# Side-chain recognition between a minibinder and an NTF2-like protein

The target is an NTF2-like protein from the yeast family Phaffomycetaceae, and the sequence used may represent one domain of it.

Target sequence: MVDQGTQLEQAVKDLFTTLDKQYTQNFPLDQYKASLLPQLKPASPVILNGNPIGGKASFQEVWMKFPSTQHSITSVDYHIIVGTGTVIVNISGKVRFDESGKTRLGETADLQIQGLPTGPSATTGNSARAFWGSWVGFNANLIVDETIFQGINNELINSLNWKVIYTPDDSAIKI

The starting design is a 64-residue minibinder: GRILLSPSDRVVIRFLLRLLRIAKRRGDNESIRRIRRHIYSILRKSDDEEAWYKYRRQIRRILQ

In silico complex, binder last:
């Protein structure tokens, strides 16, 4: 037997690399959108932070509007469902988001709109290309085809549930 | 007609509200300002009065 755990862990890291992909203006927007988790099957259900998103196209539309992300995978656990051709995958780790006020497309979301005062803070907004927030925990659950042990070069994800684990304790001193 | 806030925009705003809470608890005023601007930029694309009222109230509660 090939080391299935190591192969699966690398495959999962590769999947999340597609979600962290940054947009560059020399790349067609439709191709960028399609590159966001291309291994998701078209009709597979997605839940983001408890919100049912529907299938692949809807997920890619929503994800494209998120701030840029960086995922760091801490653990990958899996359970092969014998006789079904599927694997349950449970992922834990941490994620951080670009907090610069830009979309992941690099667009400045509201510099042209006078919703807030443009005082001294405006002088710093122009210099920040990425402004990574704090790492927060995330969990993800996948149901995938057993072909994931061979790599991630096909549509193989049957469902995705992704959520940020919000921990409100930085202001609450332990003890 | 009215330009209602899309379902995908609502998912994004709810997500940005989570980031706003995290930034507030960190005391990160720069991130608070930028995330708040991002939420308003989405809201300004619509004239959905109920969404405007709802999300402005949630922003205010977070920043108290």
């Amino acid at each position: 037997m090939v080391d299935q755990g190591t192969q699966l862990e690398q495959a999962v890291k590769d999947l999340f690399t597609t979600l962290d992909k940054q947009y560059t203006q020399n790349f067609p927007l439709d191709q960028y959108k399609a590159s966001l988790l291309p291994q998701l099957k078209p009709a597979s259900p997605v839940i983001l932070n408890g919100n049912p998103i529907g299938g692949k196209a809807s997920f890619q539309e929503v994800w494209m509007k998120f701030p840029s992300t960086q995922h760091s995978i801490t653990s990958v656990d899996y359970h092969i469902i014998v006789g079904t051709g599927t694997v349950i995958v449970n992922i834990s780790g941490k994620v951080r988001f670009d907090e610069s006020g830009k979309t992941r497309l690099g667009e400045t979301a509201d510099l042209q709109i006078q919703g807030l005062p443009t005082g001294p803070s405006a002088t710093t907004g122009n210099s920040a290309r990425a402004f990574w927030g704090s790492w927060v925990g995330f969990n993800a659950n996948l149901i995938v085809d057993e072909t994931i042990f061979q790599g991630i070069n096909n549509e193989l994800i049957n469902s995705l549930n992704w959520k940020v684990i919000y921990t409100p304790d930085d202001s609450a001193i332990k003890i | 007609g009215r330009i209602l806030l899309s379902p995908s925009d609502r998912v994004v705003i709810r997500f940005l509200l989570r980031l706003l809470r995290i930034a507030k608890r960190r005391g990160d005023n720069e991130s608070i300002r930028r995330i708040r601007r991002h939420i308003y930029s989405i809201l300004r694309k619509s004239d959905d009065e109920e969404a405007w009222y709802k999300y402005r109230r949630q922003i205010r509660r977070i920043l108290q």

The site combines a helical stretch of the target (V62, K65) with strand residues (N51, F97, V136) and loops (N49, F66, P67, E99, A109, D110, Y166). The binder's first helix lies along K65, F66, F97 and Y166, while its second meets the loops around E99 and A109.

All structures and binding outcomes here are computed, and none has been tested by experiment. Each variant is made from, and compared with, the current lead, which is initially the starting design.

1. Substituting F to L at position 15 and H to M at position 38 gives a far poorer predicted binder. In the lead, F15 rests against the target's F66, P67 and F97, and H38 against its T103. The variant has no reliable modeled pose, and the loss cannot be assigned to either substitution.

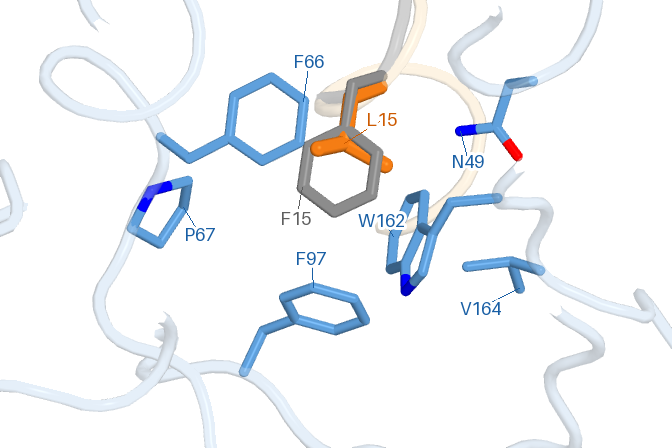
F to L at binder position 15, overlaid on the lead's pose, with the old side chain gray, the new one orange and target residues including F66, P67 and F97 blue. Only one of the repeated predictions is pictured each time, with dashes for its possible hydrogen bonds; the text counts only contacts that most of the models share.

2. With F to L at position 15 and I to L at position 35, the variant is again a much poorer predicted binder. I35 originally touches the target's E99, but no dependable placement emerges for the variant. Suspicion falls on L15, common to both pairs, although it is not tested alone.

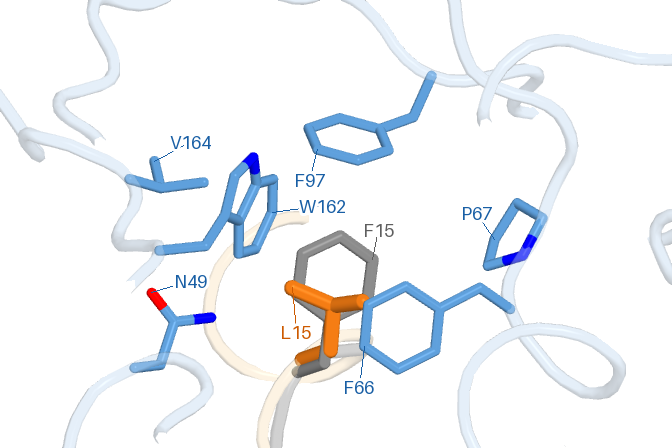
F to L at binder position 15, overlaid on the lead's pose near target F66, P67 and F97.

3. Changing L to E at position 19 makes a far poorer predicted binder. L19 lies against the target's F97, whereas the glutamate variant finds no convincing pose. Burying a carboxylate beside an aromatic ring probably costs hydration without supplying a polar partner.

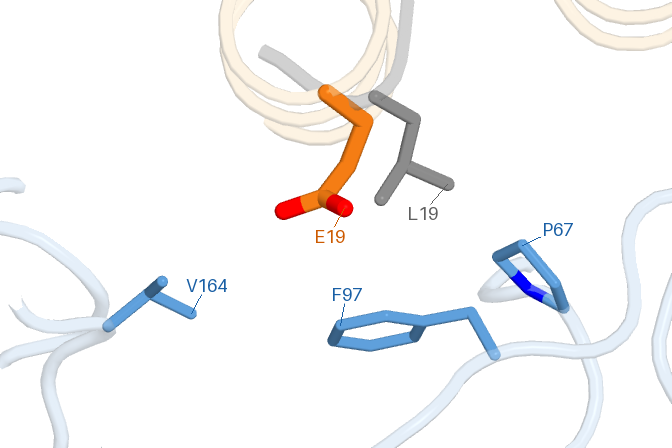
L to E at binder position 19, with target P67, F97 and V164.

4. The pairing of H to M at position 38 and S to A at position 41 is a much poorer predicted binder. The original residues touch the target's T103 and A109, respectively, and the new complex is too uncertain to interpret. M38 has now appeared in two such variants, always with another substitution.

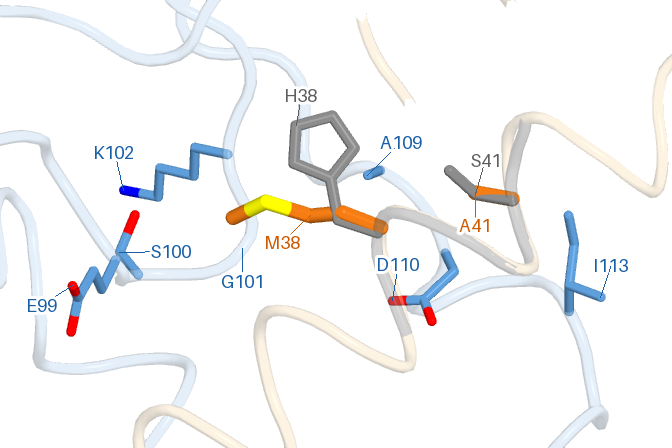
H to M at binder position 38 and S to A at position 41, overlaid on the lead's pose near target E99, G101 and A109.

5. A single substitution, F to Y at position 15, yields a poorer predicted binder. The ring keeps the target's F66 but exchanges P67 and F97 for N49 and W162, and the binder's R25 stops packing against target Y166. The added hydroxyl may be awkward to accommodate in this largely nonpolar patch.

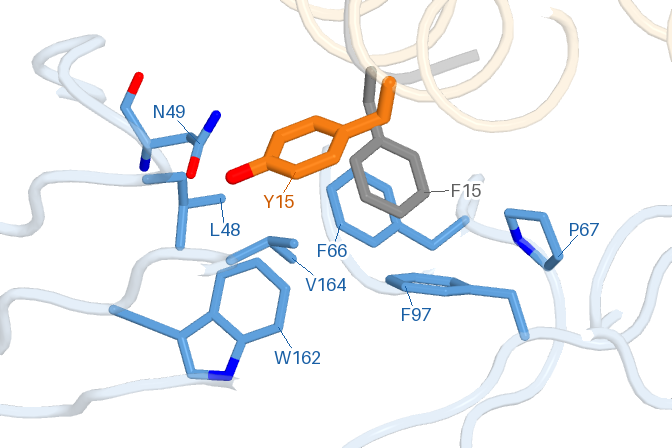
F to Y at binder position 15, with target N49, F66, P67, F97 and W162.

6. Combining S to L at position 8 with F to Y at position 15 produces a far poorer predicted binder, and its placement is unresolved. Leucine cannot reproduce the side-chain hydrogen bonding available to S8, which bonds to the target's K65. This may explain why the pair fares worse than Y15 alone.

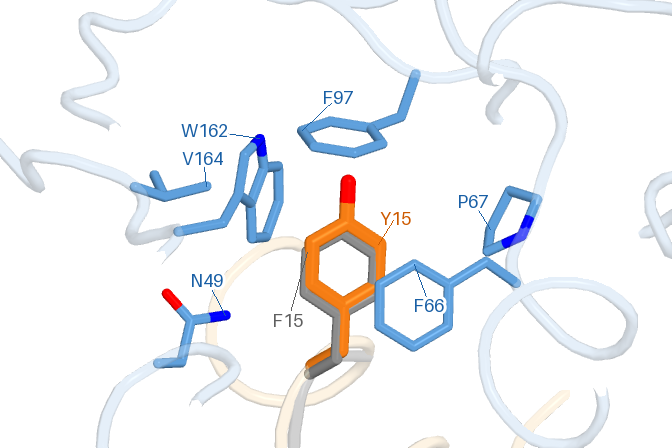
F to Y at binder position 15, overlaid on the lead's pose near target F66, F97 and W162.

7. After R to F at position 33 and S to E at position 41, predicted binding is about unchanged. Neither residue at 33 has a persistent target contact, while E41 keeps the target's A109 and adds I113. The binder shifts, and its R26 trades a salt bridge with target E99 for a hydrogen bond to the W135 backbone. Gains and losses may cancel, and the starting design remains the lead.

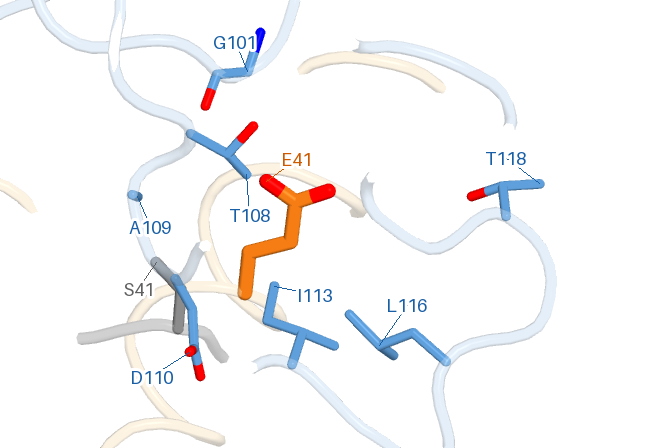
S to E at binder position 41, with target A109, D110 and I113.

8. The variant with R to K at position 2 and S to A at position 41 is a far better predicted binder and becomes the current lead. Position 2 makes no lasting target contact before or after, and position 41 gives up the target's A109. In a shifted pose, the binder's S6 hydrogen-bonds to target K65, and S8 packs against V62 and K65. Binder D28 no longer sits near the like-charged target E99, although the L16 contact with target P67 and the R26 salt bridge are lost. Those three changes also occur in variant 7, so closer engagement around K65 is a likelier explanation. Neither substitution can be credited separately.

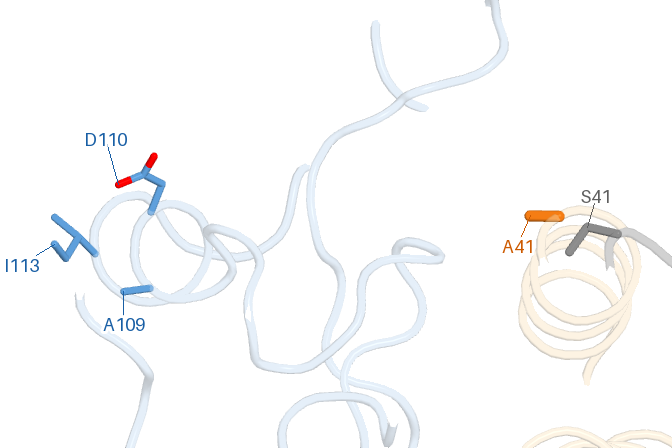
S to A at binder position 41, with target A109, D110 and I113.

9. Exchanging R to K at position 34 leaves a much poorer predicted binder. In the current lead, R34 forms a salt bridge with the target's E99 and lies against E99 and F131; with lysine, no trustworthy pose is found. Since the charge is conserved, arginine's reach and flat guanidinium group probably matter.

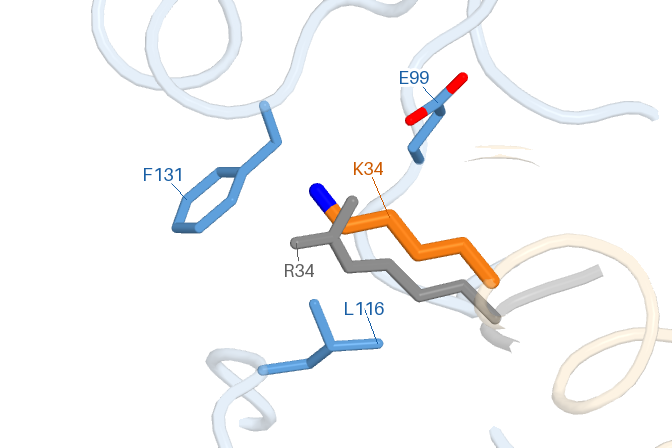
R to K at binder position 34, with target E99, L116 and F131.

10. From R to F at position 14 comes a far poorer predicted binder. The hydrogen bond to the target's N51 disappears, and the ring settles against N49, F66 and I173. The pose moves, separating the binder's I22 from target V136. New packing apparently does not compensate for the lost polar interaction.

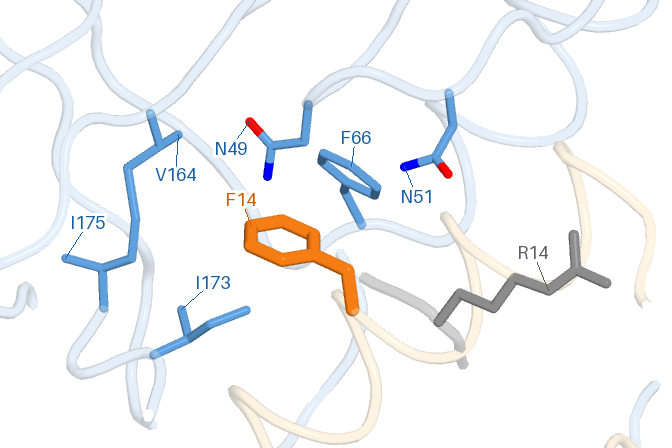
R to F at binder position 14, with target N49, N51, F66 and I173.

11. The substitution L to N at position 19 gives a much poorer predicted binder. Asparagine only grazes the target's F97, and the binder's I22 again loses target V136. Together with the glutamate result, this suggests that the position needs nonpolar bulk, since even an uncharged polar group serves badly.

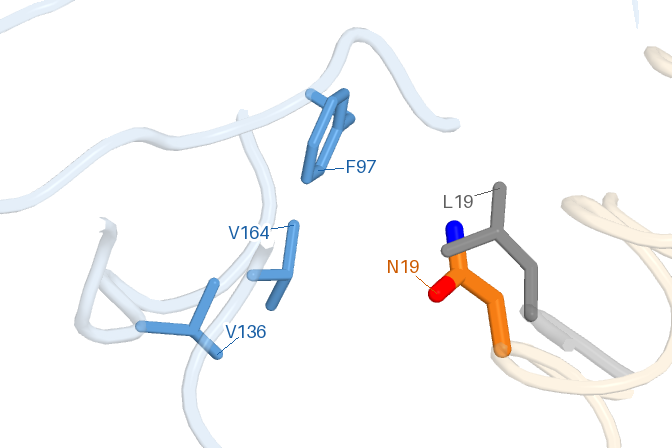
L to N at binder position 19, with target F97, V136 and V164.

12. With R to Q at position 37, the design is a far poorer predicted binder. Neither side chain holds a consistent target contact in these models, yet the pose shifts, parting binder F15 from target P67 and binder I22 from target V136. The contacts do not explain why this substitution moves the binder.

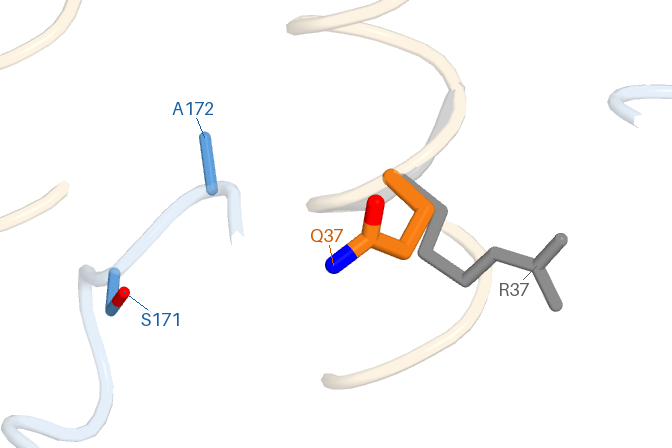
R to Q at binder position 37, with the earlier binder overlaid on the new pose near target S171 and A172.

13. Changing R to S at position 18 produces a better predicted binder, which takes over as the current lead. R18 lies against the target's N49 and V164 and hydrogen-bonds to the V164 backbone; serine instead hydrogen-bonds to N49. The binder's V11 gains target N51, while F15 gains N49 and V164 and leaves P67. The shorter side chain may let the first helix sit closer to these residues.

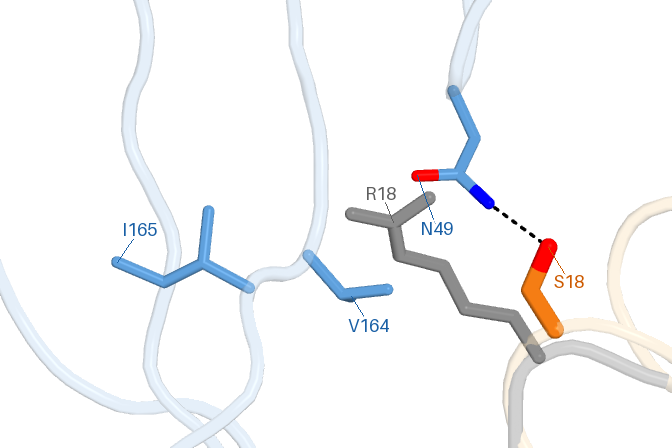
R to S at binder position 18, with target N49, V164 and I165.

14. Substituting S to A at position 6 gives neither a better nor a poorer predicted binder, and the lead is retained. The hydrogen bond to the target's K65 gives way to a marginal contact. That bond appears dispensable, perhaps because the binder's S8 and D9 also engage K65, and it is unlikely to account alone for the gain in variant 8.

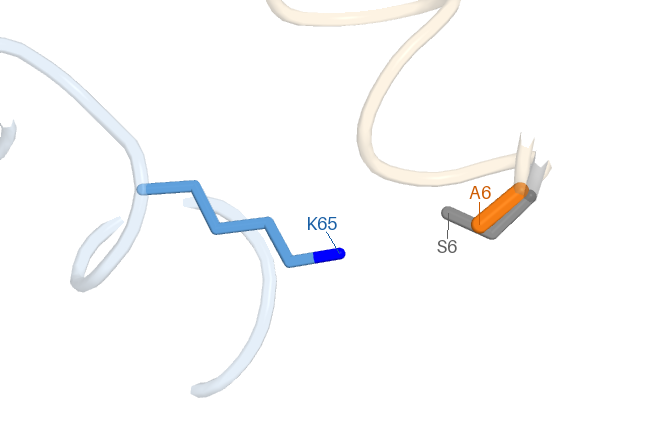
S to A at binder position 6, with target K65.

15. Together, V to G at position 12 and L to F at position 19 make a far poorer predicted binder, with no credible pose. Glycine removes the side chain that touches the target's K65 and F66, and it tends to destabilize helices. Phenylalanine may crowd target F97. Either could be responsible.

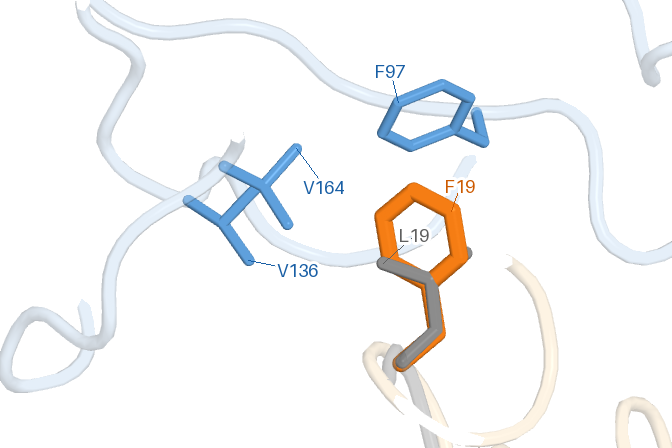
L to F at binder position 19, overlaid on the lead's pose near target F97, V136 and V164.

16. The variant carrying R to D at position 14 and F to V at position 15 is a better predicted binder and becomes the current lead. D14 hydrogen-bonds to the target's N49 and N51, where arginine bonds only to N51. V15 gives up target V164 but retains N49, F66, F97 and W162. The binder's V11 exchanges target I53 for L48, and L19 gains V136. Shorter side chains may fit this surface more closely, although their contributions are not separated. Position 15 evidently need not be aromatic in this setting.

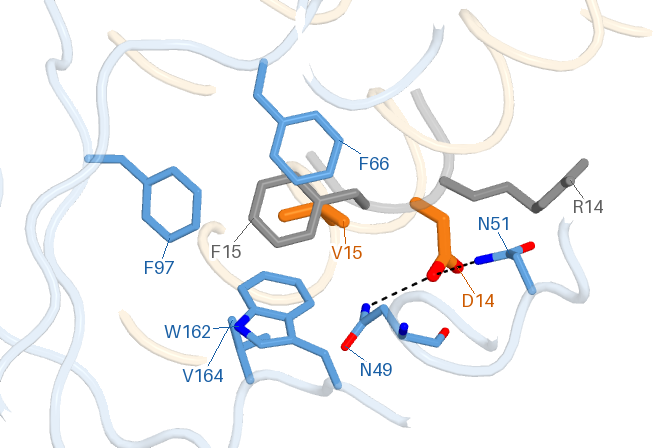
R to D at binder position 14 and F to V at position 15, with target N49, N51, F66, F97 and W162.

Variant 16 is the best design overall and a far better predicted binder than the start, with a confidently modeled interface. It carries R to K at position 2, R to D at 14, F to V at 15, R to S at 18 and S to A at 41.

Final sequence: GKILLSPSDRVVIDVLLSLLRIAKRRGDNESIRRIRRHIYAILRKSDDEEAWYKYRRQIRRILQ

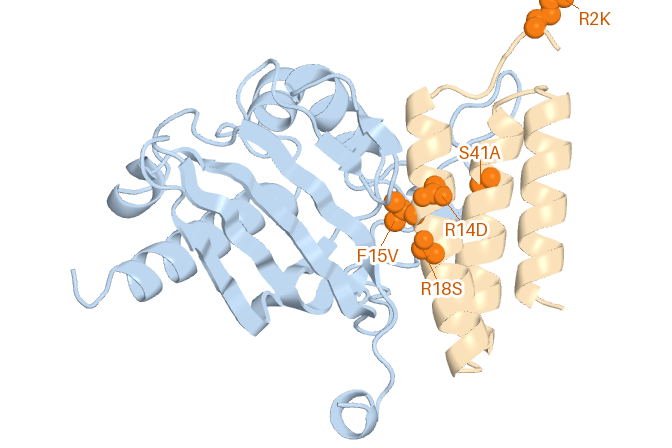
The whole final complex, with the target pale blue, the binder pale orange and side chains that differ from the start shown as orange spheres.

The predictions favor a first helix that presents nonpolar side chains to the target's hydrophobic surface: binder V11 against L48 and V62, V12 against F66, V15 against F66, F97 and W162, L19 against F97 and V136, and I22 against V136 and Y166. Beside these, they favor short hydrogen-bonding residues, with binder D14 and S18 meeting the target's N49 and N51, and S8 and D9 meeting its K65. On the second helix, they favor arginine at 34 for the salt bridge to target E99 and, for unclear reasons, arginine at 37. Binder S31 also hydrogen-bonds to target E99, and R44 pairs with D110, though neither is varied.

The models disfavor polar residues at binder position 19, phenylalanine at 14, tyrosine at 15, lysine at 34 and glutamine at 37. Leucine at 8, 15 or 35, glycine at 12, phenylalanine at 19 and methionine at 38 occur only in paired substitutions that are poorer predicted binders, so the case against each is less certain.